# Side-chain substitutions in a minibinder against a Streptomyces YwqK family antitoxin

Target sequence: MTGFVVVGSGTWFDAEGTARRPGPRPHRPEEVKATNESLMDAVEKIDVDDPDAEMDMADRLFHRGEPYTGEVVEYLGGALVNQETYVEGRPDGLSRSWYKDGTAESEGTLRRGRPTGVFREWHPNGVLKSRQVFDEAGLVLTEEERWDESGRQTKNWKLSGS

Starting minibinder, 76 residues: MATVEEFLEAVLRKGLEFYQRFERLVEEKEAEAGGGELSEEAWDDIEEFFLKDTRRMGKFVARNIRIQREAARRRR

Folding the sequences together gives this model.
Amino acid sequence: MTGFVVVGSGTWFDAEGTARRPGPRPHRPEEVKATNESLMDAVEKIDVDDPDAEMDMADRLFHRGEPYTGEVVEYLGGALVNQETYVEGRPDGLSRSWYKDGTAESEGTLRRGRPTGVFREWHPNGVLKSRQVFDEAGLVLTEEERWDESGRQTKNWKLSGS
Amino acid sequence: MATVEEFLEAVLRKGLEFYQRFERLVEEKEAEAGGGELSEEAWDDIEEFFLKDTRRMGKFVARNIRIQREAARRRR
Repeated sequence: MTGFVVVGSGTWFDAEGTARRPGPRPHRPEEVKATNESLMDAVEKIDVDDPDAEMDMADRLFHRGEPYTGEVVEYLGGALVNQETYVEGRPDGLSRSWYKDGTAESEGTLRRGRPTGVFREWHPNGVLKSRQVFDEAGLVLTEEERWDESGRQTKNWKLSGS
Repeated sequence: MATVEEFLEAVLRKGLEFYQRFERLVEEKEAEAGGGELSEEAWDDIEEFFLKDTRRMGKFVARNIRIQREAARRRR
């Protein structure tokens, strides 16, 4: 569970649609974690289960009747497992997830609910699991690499002509 | 106003997102167990997640029923 990554309105899938999930490992979490905690303390933050948080059928998030700008966090058993930046009710900015023990599971950037640039996932043991590259608009997956838990590459694909 | 079909499609889409998140959690706990029995903590996490995510789904549906109901009232 911890570190589920849902991109945009949950419409983002790989070509197979039922890919194995879970997520990836990491840049060094301790380096990123320290900096990010300071920034997170400075921005508005609500729990995904906040009683005043509601979503419309177009997946726009409202908090107390207004389109939400800020961070949305999810906890499981007291552990932070997901954090996503929203702007005007849509995922926009950094998206991160963690396994329950706090090791990083996924990281990437969203723009208006769609992934942009590089999106990474890690195995629970810290080995990189996948690296996906999206075009600026988040409409086309242009590169995908996958590795097993031992670090052996199991997929290496690039979109021709990109 | 969304048609009944559009509303049901949105509910189905959110249900799929719920199922996918739940499936990921169960797979993670199974991998953690290495083919053995799930720990009590793993079962607790599965239950907590299910209850929370079901509540989120209920809120989504209820809000959108309210919106559609109000739209219908205004069309009279």

## The site

The target is a YwqK family antitoxin from a toxin-antitoxin system of Streptomyces goshikiensis. The site spans strands and loops and is rich in acidic residues, including D49, E54, D59, E74 and E105, with nonpolar surface at M55, M57 and L76. Helix 1 of the binder lies along target M57, D59, E74 and Y99, while helix 2 runs from target K100, past L76 and D49, to M57.

All structures and outcomes here are computed predictions that have not been tested experimentally. Each step alters the working design, meaning the best binder so far, and is compared with it.

## The surface near target F4 and E74

Step 1 is R21K in helix 1, where the arginine rests on target F4 and forms a salt bridge with target E74. The substitution is predicted to be roughly neutral for binding, and R21 stays. The lysine makes no lasting contact, which suggests that this bridge contributes little.

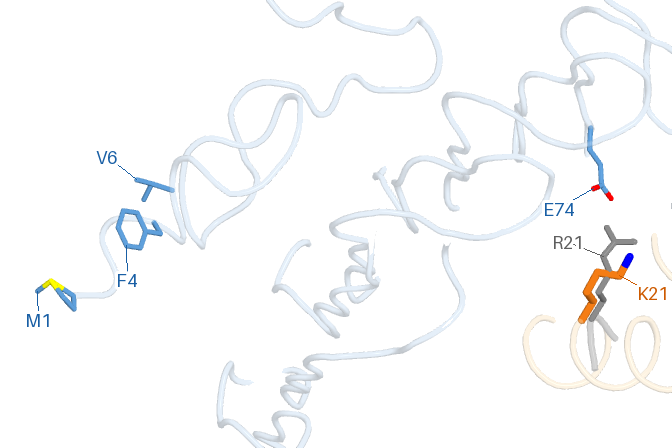
R21K near target F4 and E74, with the old side chain in gray, the new one in orange and target residues in blue. Throughout, dashed lines are the polar contacts of just the one model drawn; the discussion ignores those that don't recur across predictions.

Step 2, F49L, changes a helix 2 residue that only grazes target F4, E74 and L76. With leucine here, predicted recognition of the target improves, and the variant becomes the working design. L49 itself just brushes E74 and L76, but binder L25 now packs against target L76, while binder R56 leaves target V48. The smaller side chain may let its neighbors settle around L76.

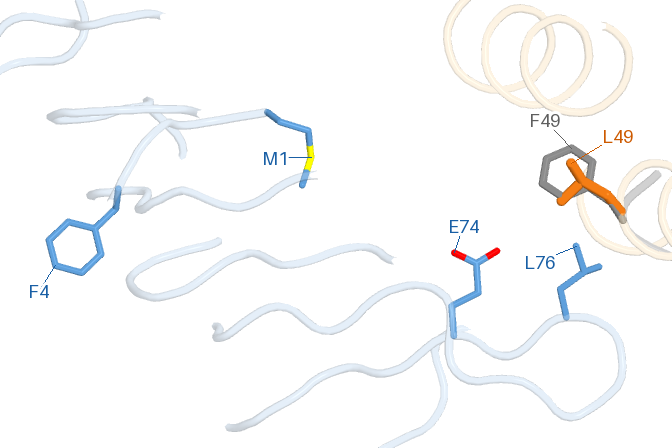
F49L near target F4, E74 and L76.

## Contacts with target D49 and D59

Step 3 is R13S+R56A. In helix 1, R13 hydrogen-bonds to the backbone of target M57 and pairs with target D59; in helix 2, R56 bridges to target D49 and E74. According to the prediction, the binder becomes much worse at holding the target. No reliable pose emerges. Removing two positive charges from an acidic site is a plausible cause, although their shares cannot be separated.

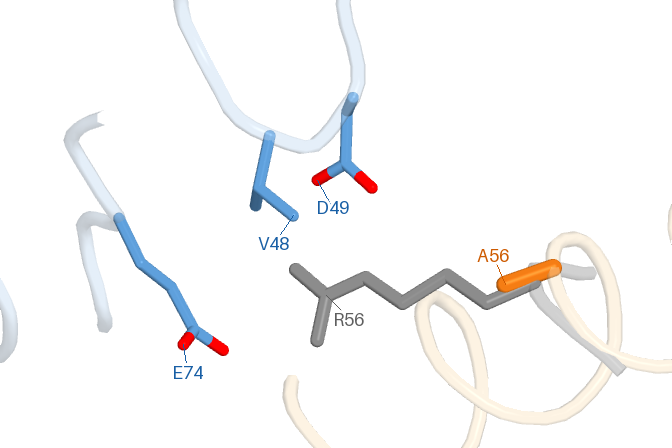
R56A overlaid on the earlier pose, with target V48, D49 and E74.

Step 4, R13K+K14L, replaces both helix 1 residues that form salt bridges with target D59. Together the substitutions are predicted to be strongly detrimental to binding. K13 hardly reaches D59, and L14 has no stable contact. Binder K52 gains bridges to target D49 and E74, while binder R56 loses D49. Retaining a positive charge at position 13 appears insufficient to secure D59.

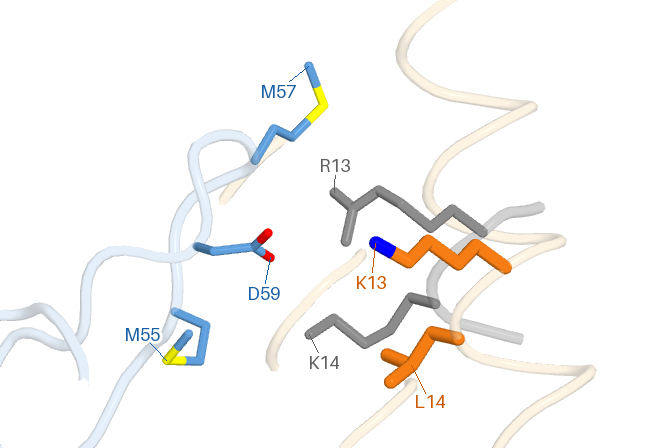
R13K+K14L near target M55, M57 and D59.

Step 5 is R13Y alone, replacing the arginine that engages target D59 and the M57 backbone. Predicted recognition deteriorates, and R13 is retained. The tyrosine finds no steady partner, and a new bridge from binder K52 to target D49 does not appear to compensate. A neutral ring probably cannot replace arginine's combination of charge and hydrogen bonding.

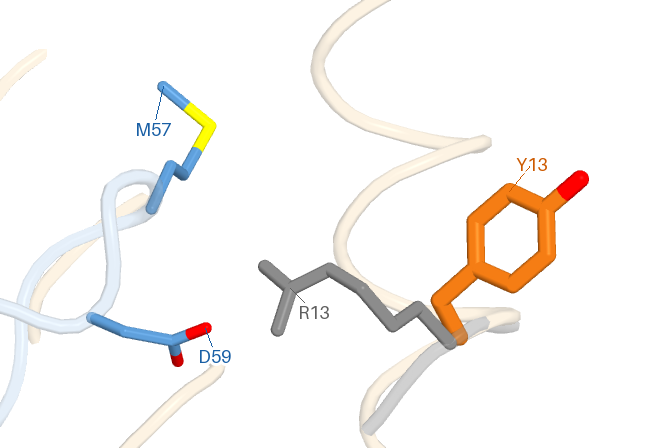
R13Y near target M57 and D59.

## Target L76 and the stretch from D50 to D59

Step 6, E48Y, alters a helix 2 glutamate that lies against target L76 and hydrogen-bonds to the backbone of target G77. The model makes the binder far worse at holding the target and gives no dependable pose. The ring may be too bulky here, or unable to reproduce the carboxylate's backbone bond.

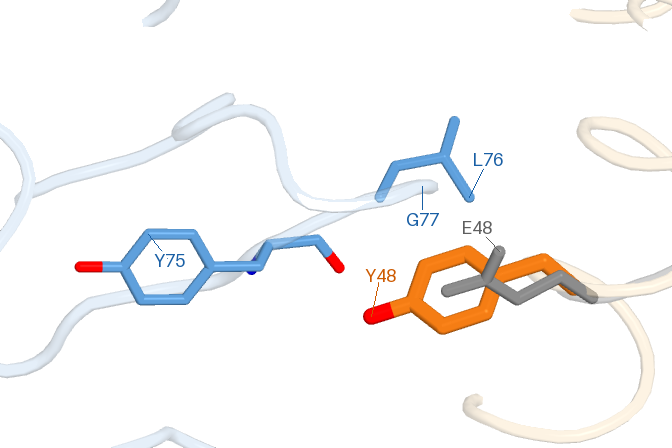
E48Y overlaid on the earlier pose, with target Y75, L76 and G77.

Step 7 is R63Y in helix 2. The arginine lies on target E54 and M55 and forms a salt bridge with E54. The substitution is predicted to benefit binding and is carried forward. Y63 gives up the bridge but extends its packing across target E54, M55 and D56. Covering this strand with a flat ring may be worth more than the charge pair.

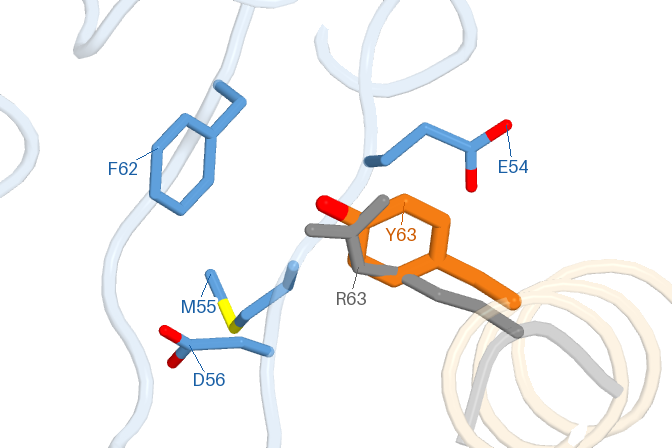
R63Y near target E54, M55, D56 and F62.

Step 8, K14Y+K59E, replaces the helix 1 lysine paired with target D59 and a helix 2 lysine that hydrogen-bonds to the backbone of target D50 and A53. Predicted recognition deteriorates sharply, and the variant is discarded. Its placement is uncertain. Both positive charges are gone, and glutamate cannot donate hydrogen bonds to backbone carbonyls, so either change could be responsible.

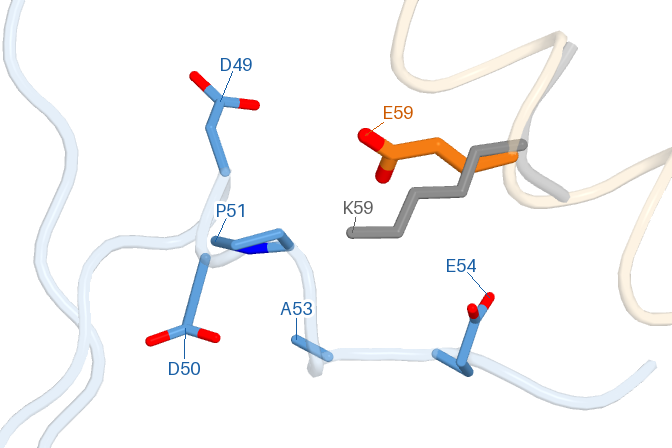
K59E overlaid on the earlier pose, with target D49, D50, A53 and E54.

Step 9 is K59R+N64E, both in helix 2. Binder K59 bonds to the target backbone at D50 and A53; N64 does so at M55 and M57 and also packs against target D56 and M57. The binder is predicted to hold the target much less well, and no trustworthy pose results. Arginine preserves the charge, whereas glutamate removes an amide donor and brings an acid near D56. This step alone cannot assign the loss.

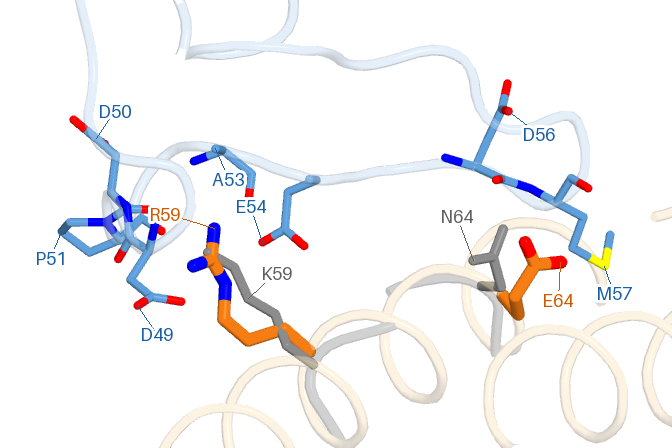
K59R+N64E overlaid on the earlier pose, with target D50, A53, D56 and M57.

Step 10, D45E+E48F, changes two helix 2 acids. D45 rests against target L76 and K100 and pairs with K100, while E48 contacts L76 and the G77 backbone. The combination is predicted to be highly detrimental to binding. The model cannot place the binder with confidence. As in step 6, a ring at position 48 may be the problem, though the longer acid at 45 could contribute.

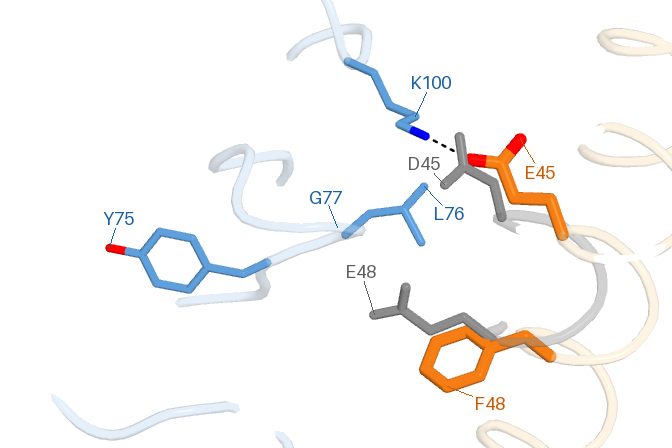
D45E+E48F near target L76, G77 and K100.

Step 11 is K14I, which replaces a helix 1 partner of target D59. Made alone, it greatly weakens predicted recognition and leaves no reliable pose. Isoleucine cannot pair with aspartate, so the lost salt bridge is a likely cause. Losing K14 could therefore account for much of the damage in steps 4 and 8.

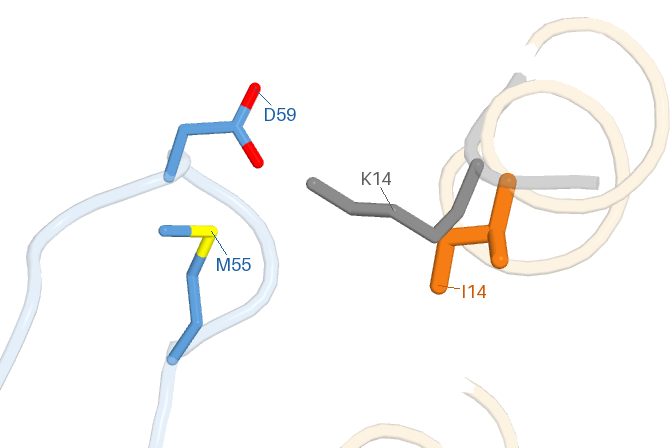
K14I overlaid on the earlier pose, with target M55 and D59.

Step 12, K59Y+Y63H, replaces the lysine bonded to the backbone of target D50 and A53, along with the tyrosine covering target E54 to D56. According to the prediction, the binder holds the target far more poorly. Its position is unresolved. Loss of the lysine's amino group or a smaller ring at 63 could each matter, and neither is isolated.

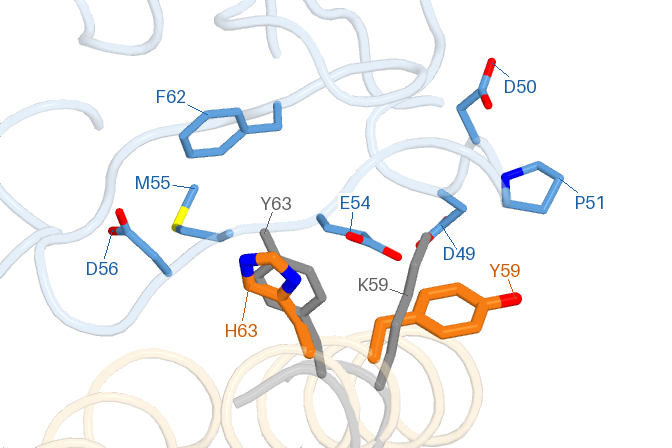
K59Y+Y63H near target D50, E54, M55 and D56.

## The surface around target M57

Step 13 is N64E alone, replacing the asparagine that bonds to the backbone of target M55 and M57 and lies against D56 and M57. It is predicted to be severely detrimental to binding. E64 keeps only the packing on M57, and binder F60 loses target M55. The amide's backbone bonds appear central, and their loss may be enough to explain step 9.

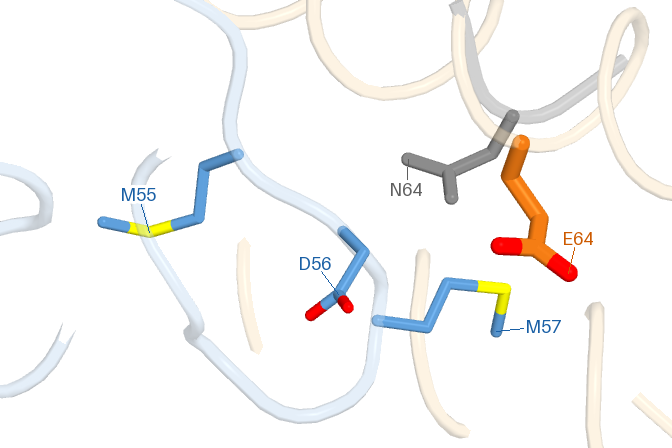
N64E near target M55, D56 and M57.

Step 14, F7Q, changes a helix 1 phenylalanine that sits against target M57. With glutamine, predicted recognition deteriorates greatly. Q7 still touches M57, so the contacts alone do not explain the result. A polar amide may be a poor partner for methionine, or may weaken packing within the binder.

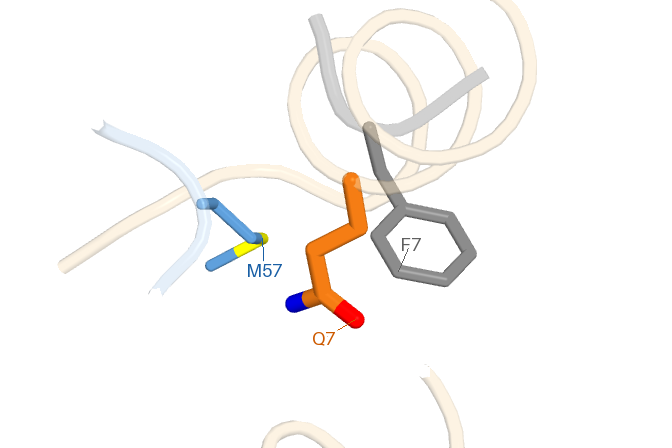
F7Q near target M57.

Step 15 is A10Y, at a helix 1 alanine that also meets target M57. The model makes the binder much worse at holding the target, and A10 remains. Y10 still contacts M57, but binder F60 moves from M57 to target E54, binder R56 regains target V48, and binder D53 approaches the like-charged target E74. The rearrangement suggests that the ring crowds a space suited to a small residue.

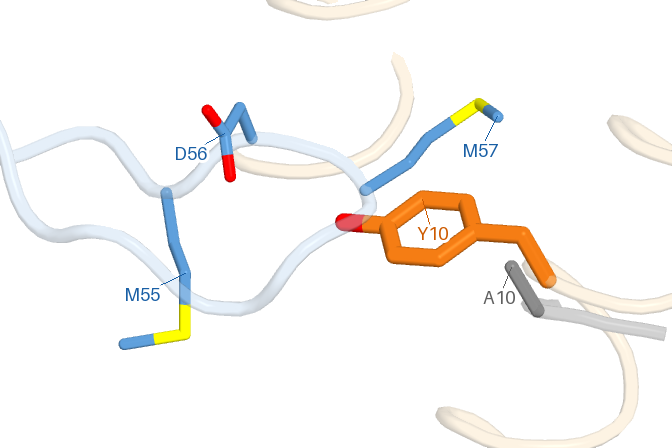
A10Y near target M55, D56 and M57.

Step 16, F7L+Q68V, replaces the phenylalanine against target M57 and a helix 2 glutamine that only skims it. The pair is predicted to be beneficial for binding and enters the working design. Both L7 and V68 pack against M57, although binder F60 loses that contact. Binder E17 moves away from target D59, while binder D53 nears target E74, exchanging one like-charge approach for another. Nonpolar cover of M57 from both helices is a plausible reason, but neither substitution can be credited alone.

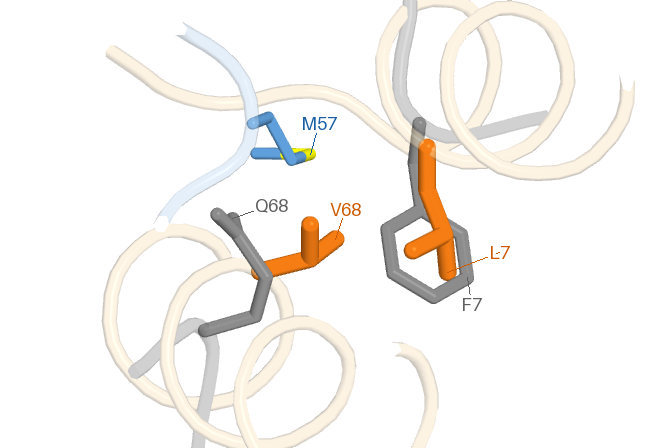
F7L+Q68V near target M57.

## Charged residues across the site

Step 17 is E41Q+Y63T in helix 2. E41 forms a salt bridge with target K100, and Y63 covers target E54 to D56. Predicted recognition is essentially unaltered, so the working design stands. The pose shifts: Q41 only brushes K100, and T63 packs against and hydrogen-bonds to E54. Binder R66 gains a bridge to E54 and binder E6 reaches target M57, while binder L25 leaves target L76. The new contacts may offset those lost.

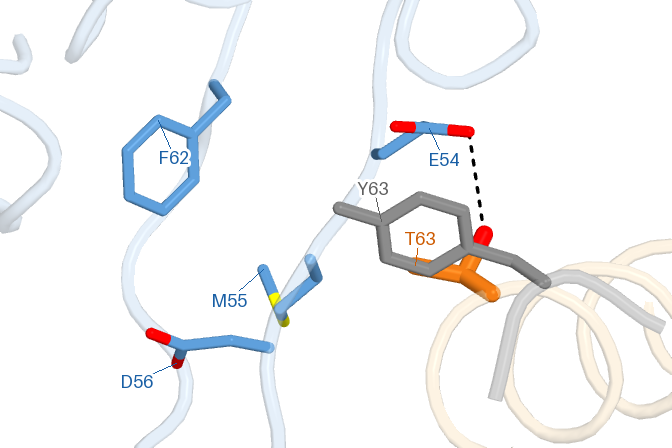
Y63T near target E54, M55, D56 and F62.

Step 18, R24K, alters a helix 1 arginine that bridges to target E105 and E121 but lies near the positive target K129. The binder is predicted to be no better or worse at holding the target, and R24 stays. K24 keeps the E105 bridge, and binder F60 regains target M57. Losing the E121 bridge may be balanced by less repulsion from K129.

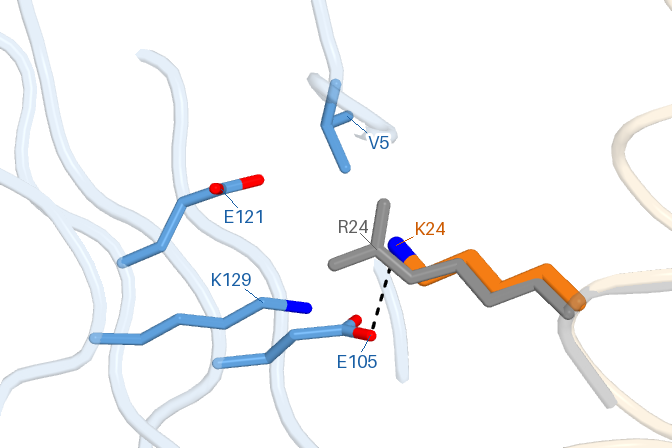
R24K near target E105, E121 and K129.

Step 19 is K14S, at the helix 1 lysine paired with target D59. It is predicted to be strongly detrimental to binding. S14 only grazes target F4, and the pose shifts, separating binder L25, E28 and V68 from target L76, Y99 and M57, respectively. New bridges from binder K52 and R66 do not seem to compensate. Since small and bulky replacements alike fare poorly, the missing charge is the likeliest common cause.

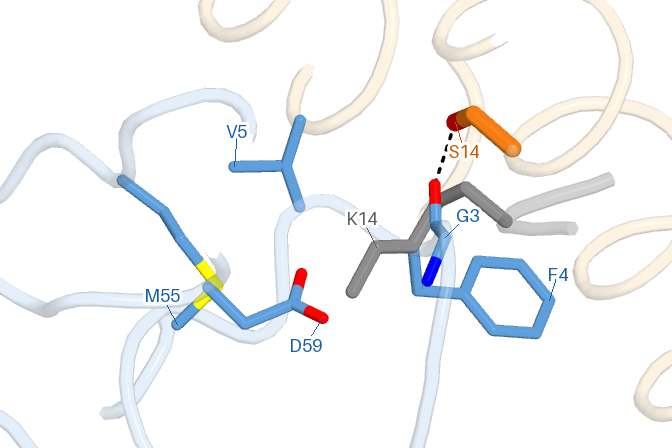
K14S near target F4, M55 and D59.

## The complete interface

The best design is the one from step 16, carrying F7L+F49L+R63Y+Q68V. Its interface is modelled with confidence, and it is predicted to bind far better than the starting design.

Final sequence: MATVEELLEAVLRKGLEFYQRFERLVEEKEAEAGGGELSEEAWDDIEELFLKDTRRMGKFVAYNIRIVREAARRRR

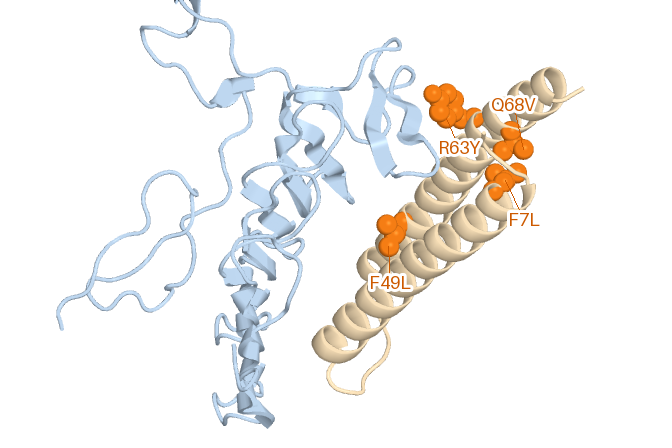
The final complex, with the target in pale blue, the binder in pale orange and side chains that differ from the start as orange spheres.

The predictions favor a binder that meets target D59 with K14 and R13, and that hydrogen-bonds to the target backbone through an amide at position 64 and a glutamate at 48. Binder R56 and K59 also seem worth keeping, although each is changed only in combination.

Around target M57, the favored arrangement is nonpolar and closely fitted, with leucine at binder position 7, alanine at 10 and valine at 68. Leucine is preferred to phenylalanine at 49, near target L76, and tyrosine to arginine at 63, over target E54 to D56. Lysine is tolerated at 21 and 24, so salt bridges on this acidic surface do not appear equally valuable.

The predictions disfavor uncharged residues at binder position 14, rings at 10, 13 and 48, glutamine at 7 and an acid at 64.